# Nanobody substitutions against the chaperone FliS

The target is the flagellar secretion chaperone FliS from Litorivicinus lipolyticus.

Target sequence: MTQTNDSGVAHVTGTLAAKAYSNVNVSSQSGASKSRLILMLLDGALARMGAGEAAIQRKDFEAKATNLTRAMDITLALKASLDMESGGKLARNLKNVYDFVERTLLLVIARNDLEKLAQCRLHLNTIREGWVTVVDSELNPG

Starting nanobody, numbered sequentially: QVQLVETGGGLVQPGGSLRLSCTASGFTFSKNLMTWYRQAPGKQRELVAVISPSGRRSNYTDSVRGRFTISRDNTKNMVYLQMNSLKPEDTAVYYCNVNGTDSWGQGTQVTVSS

Predicted complex (target, then binder):
């Protein structure tokens, strides 16, 4: 995978997002949308990476492991929810980014590598910004 | 207190295999990422392999990818390194480590020589 600043995950539409995660079901009783659930997971992973960065800087190895392991778990959940059969190119590109993040976070924890952590954050943030646009479109159709 | 005990090293010919074991105590093993490092004479300690707390994800330095396999048994608080197709450049003292901390065991010597 060669995704650094890859536009393949930057220009997400509601139709593409729905197909990439077509297998995700949201209870109608909750009122939650599929797109908002994905955005919450992306935000959670990014928050954990931020806490991991701070932990590395202060040499708090336990907090580093706790936060970055949680970020990996969230990324795995995002990947596991992809519809690889009907999700098309976006699903494939998202999988590649999530695979990169998971492999790289292991090295970040082992080596305290802030530069690689920043790469992971950049990739996930690119995806996040696309989902913000999708969620905003759902709230303001027209 | 973190304690790490490495075993399984030895002398082996090129192309041979060894399986290293690490017994860990003094921390919640299943919540922690575990690594294998190695240090050859006159060189800095370098990462060999890393495994996630659950054991479902792992990564390797390029020079050992495809030849070495890291695994763990969270019920026994053990981490393993299966080393196949050994080369003279794999000669080193091998250490396990938790979370990239400064806690180290004595290590186990692996020597690959004819």
């Amino acid at each position: 995978m060669t995704q650094t600043n890859d536009s393949g995950v930057a220009h997400v539409t509601g139709t593409l997002a729905a197909k990439a995660y077509s297998n995700v079901n949201v209870s109608s009783q909750s009122g939650a949308s599929k797109s908002r659930l994905i955005l919450m997971l992306l935000d959670g992973a990014l928050a954990r990476m931020g806490a991991g960065e701070a932990a590395i800087q202060r040499k708090d190895f336990e907090a580093k492991a706790t936060n970055l392991t949680r970020a990996m778990d969230i990324t795995l959940a995002l990947k596991a929810s992809l519809d690889m059969e009907s999700g098309g190119k976006l699903a494939r590109n998202l999988k590649n980014v999530y695979d990169f993040v998971e492999r790289t976070l292991l090295l970040v924890i082992a080596r305290n590598d802030l530069e690689k952590l920043a790469q992971c954050r950049l990739h996930l943030n690119t995806i996040r910004e696309g989902w913000v646009t999708v969620v905003d479109s759902e709230l303001n159709p027209g | 207190q973190v304690q790490l005990v490495e075993t399984g090293g030895g002398l082996v010919q090129p192309g041979g295999s060894l399986r290293l074991s690490c017994t860990a105590s003094g921390f919640t093993f299943s919540k922690n990422l575990m690594t294998w490092y190695r240090q050859a004479p006159g060189k800095q300690r370098e990462l060999v392999a890393v495994i996630s707390p659950s054991g479902r994800r792992s990564n390797y330095t390029d020079s050992v990818r495809g030849r070495f396999t890291i695994s763990r048994d969270n019920t026994k608080n053990m981490v393993y390194l299966q080393m196949n197709s050994l080369k003279p450049e794999d000669t080193a003292v091998y250490y396990c480590n938790v979370n990239g901390t400064d806690s180290w065991g004595q290590g186990t010597q692996v020597t690959v020589s004819s």

All structures and outcomes are computed rather than measured, with each effect resting on a structure prediction model's score for the interface.

## Val50Ile, Arg57Ile and Gly100Pro

Together, Val50Ile, Arg57Ile and Gly100Pro are predicted to stabilize the complex, and this candidate becomes the incumbent, the best design so far. In CDR2, Arg57 forms a salt bridge with target Glu102 but sits near the like charge of target Lys79. Ile57 instead lies against target Met72, Glu102, Arg103 and Leu106, whose nonpolar portions plausibly suit it. Ile50 keeps target Leu106 but loses target Ala110.

In CDR3, Pro100 replaces glycine's glancing contacts with packing against target Phe61 and Glu62. Hydrogen bonds from binder Tyr37 and Asn99 disappear. No single substitution can take the credit here.

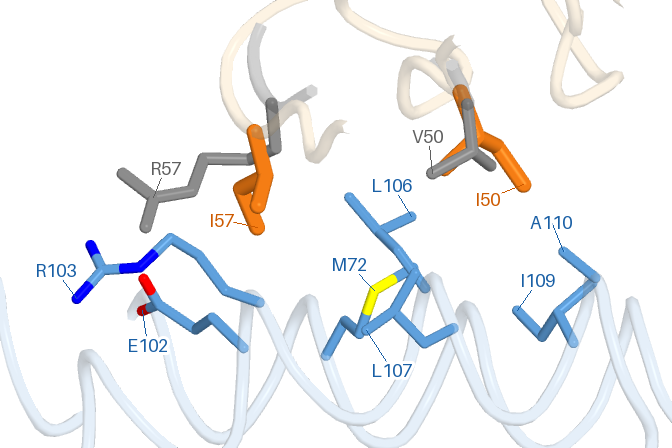
Arg57Ile and Val50Ile, with old side chains in gray, new ones in orange and target residues, including Met72, Glu102, Arg103 and Leu106, in blue. Only one of the repeated predictions is pictured each time, with dashes for its possible hydrogen bonds; the text goes by what most predictions agree on, which may be fewer bonds.

## Ile50Val

The reversion Ile50Val ranks lower, so isoleucine stays. Both side chains contact target Leu106. With valine, binder Leu33 and Leu47 gain contacts, but binder Pro53 loses target Thr69 and binder Asn59 loses target Leu106. Isoleucine's extra carbon may help seat the surrounding loop.

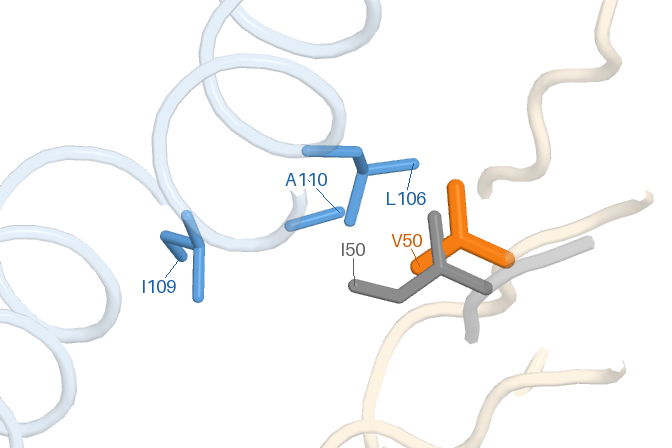
Ile50Val beside target Leu106, Ile109 and Ala110.

## Pro100Gly

With Pro100Gly, predicted affinity decreases sharply, and proline is retained. Proline rests against target Phe61 and Glu62, whereas the glycine candidate cannot be placed reliably. The ring probably supplies both a compact packing surface and backbone rigidity.

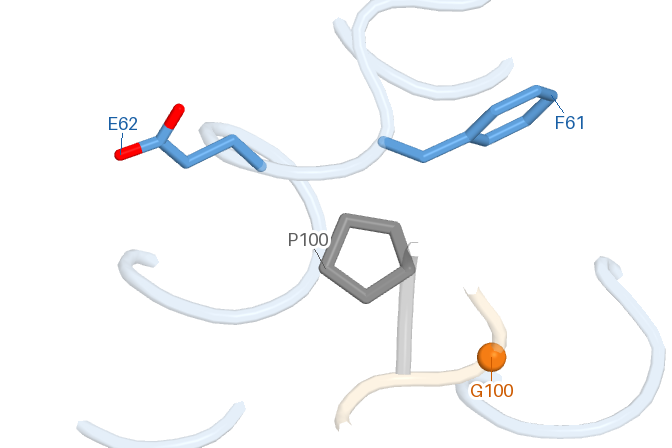
Pro100Gly laid onto the incumbent's pose, beside target Phe61 and Glu62.

## Leu33Pro, Ser52Pro and Ile57Leu

The combination of Leu33Pro, Ser52Pro and Ile57Leu is far inferior by the score and is dropped. In the incumbent, Leu33 of CDR1 meets target Ile109, Ser52 grazes target Met72 and Leu106, and Ile57 covers the patch around those two. No dependable binding mode emerges. The prolines might distort the backbone, but their effects cannot be separated from the leucine's.

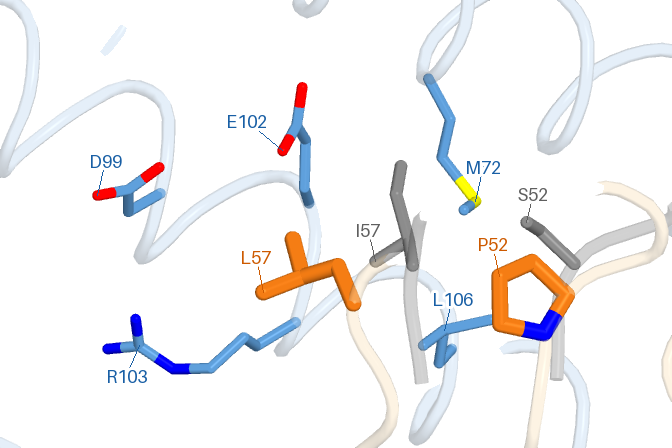
Ile57Leu and Ser52Pro near target Met72, Glu102, Arg103 and Leu106.

## Leu33Ile, Asn59Asp and Pro100Asn

The modelled interaction gets much weaker with Leu33Ile, Asn59Asp and Pro100Asn, leaving the incumbent in place. Binder Asn59 normally hydrogen-bonds to the backbone of target Arg103 and packs against target Arg103, Leu106 and Leu107. Aspartate adds charge and lacks the amide's hydrogen-bond donor. The candidate's position is uncertain, however, and losing Pro100 could be enough to explain the result.

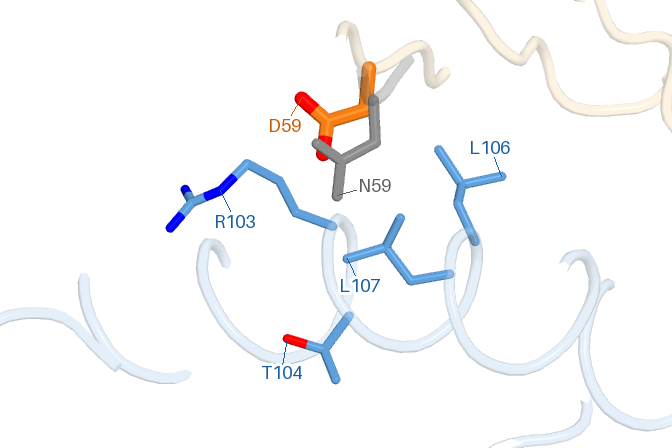
Asn59Asp with target Arg103, Thr104, Leu106 and Leu107.

## Arg56His

Arg56His leaves predicted affinity about the same and is not adopted. Arginine leans on target Leu76, while histidine makes no consistent contact, suggesting that this packing contributes little.

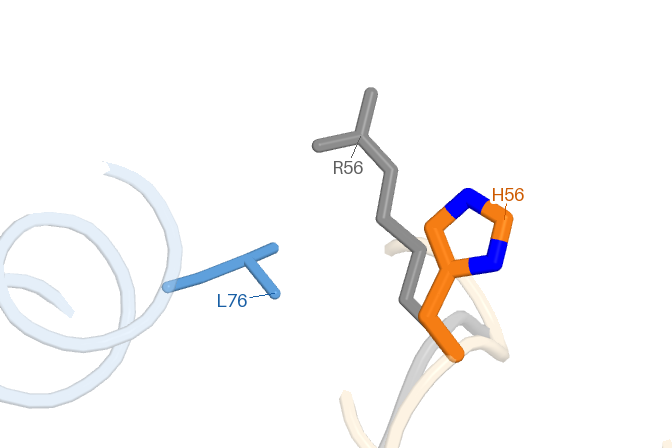
Arg56His near target Leu76.

## Ser52Thr

Ser52Thr is predicted to destabilize the complex greatly, so serine remains. Serine only brushes target Met72 and Leu106, yet threonine leaves the nanobody without a reliable placement. Those light contacts do not explain so large a loss; the added methyl group may crowd the interface or disturb CDR2.

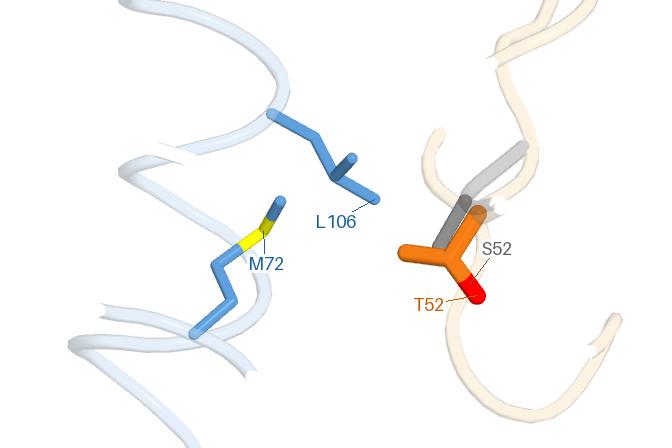
Ser52Thr beside target Met72 and Leu106.

## Arg56Tyr

The Arg56Tyr candidate ranks about level with the incumbent, which is kept. Like histidine, tyrosine gives up the contact with target Leu76 and finds no lasting replacement, again implying a tolerant position.

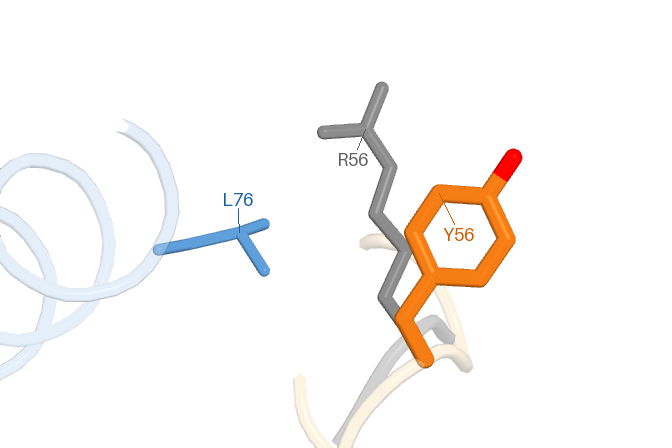
Arg56Tyr near target Leu76.

## Arg56His, Ser58Tyr and Pro100Gly

Combining Arg56His, Ser58Tyr and Pro100Gly gives a candidate that ranks far lower and is discarded. The nanobody shifts on FliS. His56 contacts target Leu76, and Tyr58 packs against target Arg103 and Leu106, which serine only skims. Binder Tyr60 and Asn99 also gain contacts.

However, Gly100 lacks proline's packing, binder Ile57 loses target Glu102 and Leu106, and binder Asn59 loses its hydrogen bond. The new contacts apparently cannot make up for these losses.

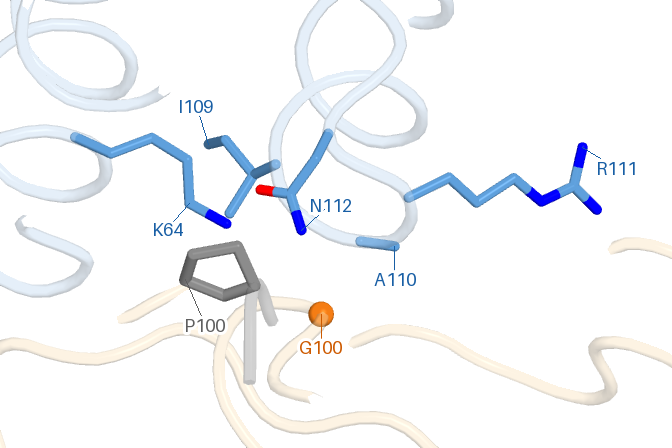
Pro100Gly with the old binder laid onto the new pose, near target Lys64, Ile109, Ala110 and Asn112.

## Arg56Lys, Asn59Leu and Asn99Ser

Predicted affinity decreases steeply with Arg56Lys, Asn59Leu and Asn99Ser, and none is carried forward. The model finds no trustworthy arrangement. Leucine's side chain cannot reproduce Asn59's hydrogen bond to target Arg103, a plausible cause, though Ser99 also alters a residue lying near target Lys64, Ile109 and Ala110.

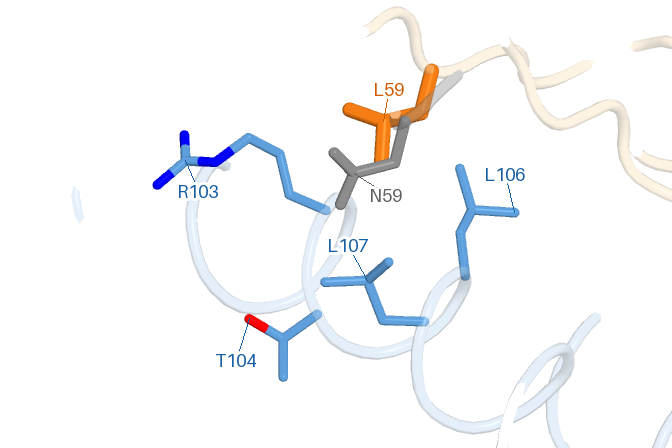
Asn59Leu with target Arg103, Thr104, Leu106 and Leu107.

## Asn99Gln

Asn99Gln is superior by the score and becomes part of the incumbent. Both amides make only marginal contact with target Lys64, Ile109 and Ala110. Glutamine reaches farther, but the contacts do not explain the gain.

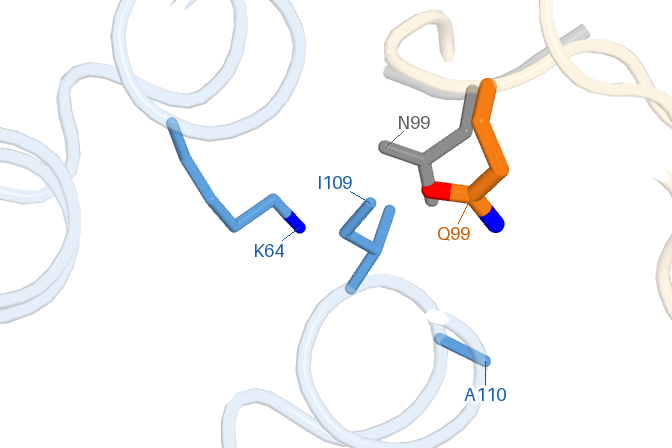
Asn99Gln near target Lys64, Ile109 and Ala110.

## Asp102Val

With Asp102Val, the modelled interaction gets stronger, making this candidate the incumbent. Neither side chain at this CDR3 position touches FliS consistently, but binder Gln99 now packs against target Ile109. The benefit may be indirect, through a change in the loop's shape or charge.

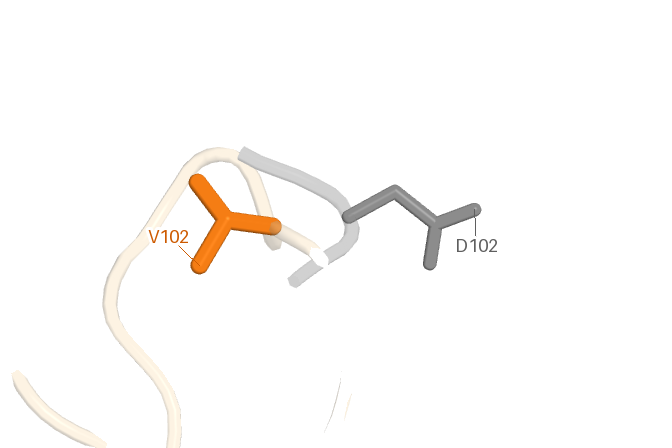
Asp102Val, with no target residue close enough to be drawn.

## Pro100Trp

Pro100Trp ranks far lower and is rejected. Tryptophan keeps the contact with target Glu62 but loses target Phe61. A larger hydrophobic side chain seems unable to stand in for proline's shape.

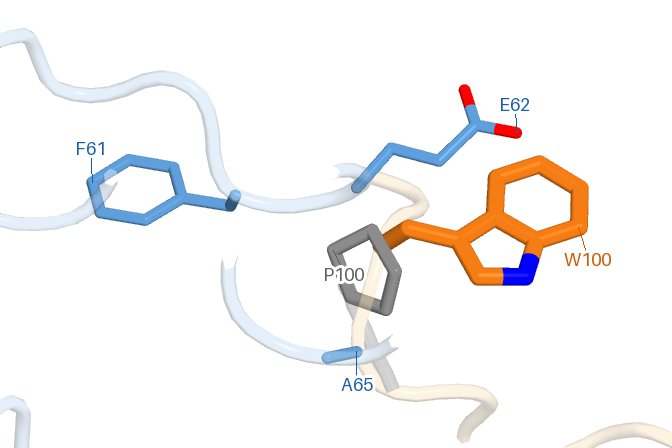
Pro100Trp beside target Phe61, Glu62 and Ala65.

## Asn59Asp, Gln99Lys and Pro100Met

Asn59Asp, Gln99Lys and Pro100Met are jointly predicted to destabilize the complex severely, so the incumbent stands. They replace residues that contact target Arg103, Ile109 and Phe61, respectively. With no convincing structure for the complex and several changes at once, the loss cannot be apportioned.

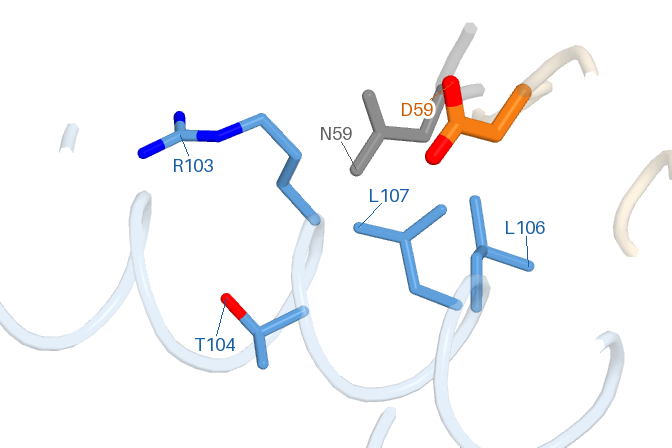
Asn59Asp near target Arg103, Thr104, Leu106 and Leu107.

## Ile50Ser, Pro53Ile and Pro100Ala

A candidate carrying Ile50Ser, Pro53Ile and Pro100Ala is far inferior by the score and is set aside. Its placement is unresolved. Serine removes hydrophobic bulk beside target Leu106, while the other substitutions remove rings that rest on target Thr69 and Phe61. Any of these could contribute.

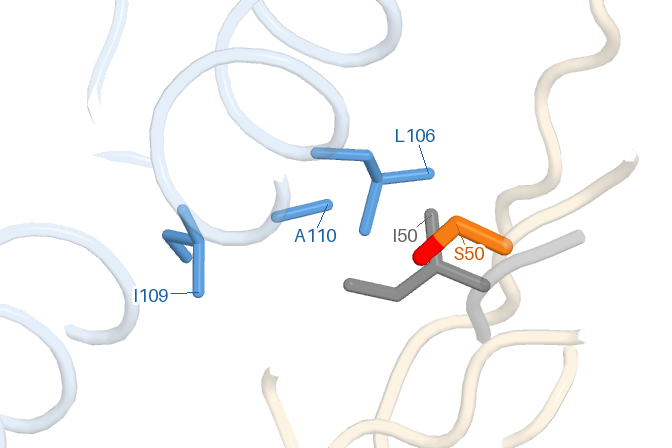
Ile50Ser beside target Leu106, Ile109 and Ala110.

## Pro100Ala

Pro100Ala alone makes the modelled interaction much weaker, and proline stays. Alanine loses target Phe61 and scarcely reaches target Glu62, while binder Asn59 stops packing against target Arg103. Since glycine, alanine and tryptophan all fare poorly, proline's particular geometry probably matters more than size.

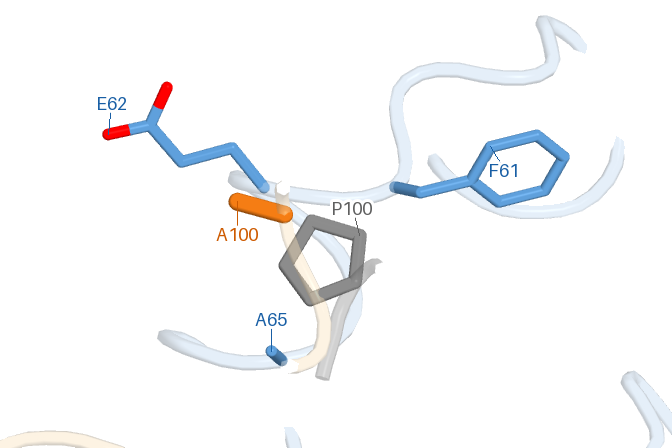
Pro100Ala beside target Phe61, Glu62 and Ala65.

## The final design and what the predictions favor

The best design carries Val50Ile, Arg57Ile, Asn99Gln, Gly100Pro and Asp102Val. It ranks far higher than the start, and its interface is predicted with confidence.

Final sequence: QVQLVETGGGLVQPGGSLRLSCTASGFTFSKNLMTWYRQAPGKQRELVAIISPSGRISNYTDSVRGRFTISRDNTKNMVYLQMNSLKPEDTAVYYCNVQPTVSWGQGTQVTVSS

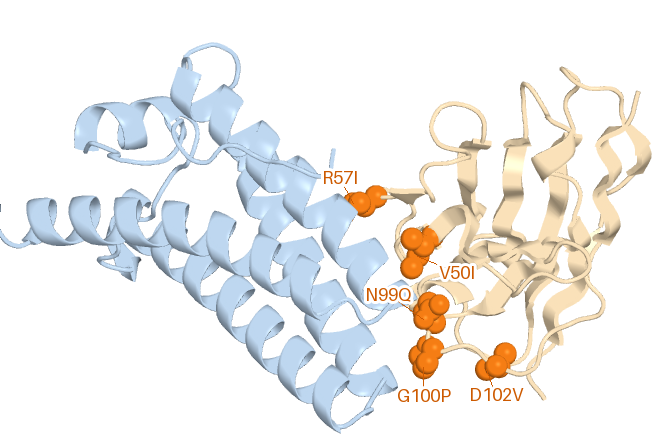
The final complex, with FliS in pale blue, the nanobody in pale orange and side chains that differ from the start as orange spheres.

The predictions favor compact, largely nonpolar packing against the FliS helices. The clearest preferences are proline at binder position 100, against target Phe61 and Glu62, and isoleucine over valine at binder position 50, against target Leu106. Binder Ile57 spans target Met72, Glu102, Arg103 and Leu106, and the amide of binder Asn59 bonds to the backbone of target Arg103, though neither is tested alone.

Glutamine is favored at binder position 99, beside target Ile109, as is valine at binder position 102, away from direct contact. Binder Leu33, Leu47 and Pro53 add packing on target Ile109, Ala110 and Thr69, respectively, and binder Thr61 hydrogen-bonds to target Arg111.

On the binder, position 56 tolerates histidine or tyrosine. The predictions argue against replacing Pro100, shortening Ile50, enlarging Ser52 to threonine and, less certainly, removing the Asn59 amide.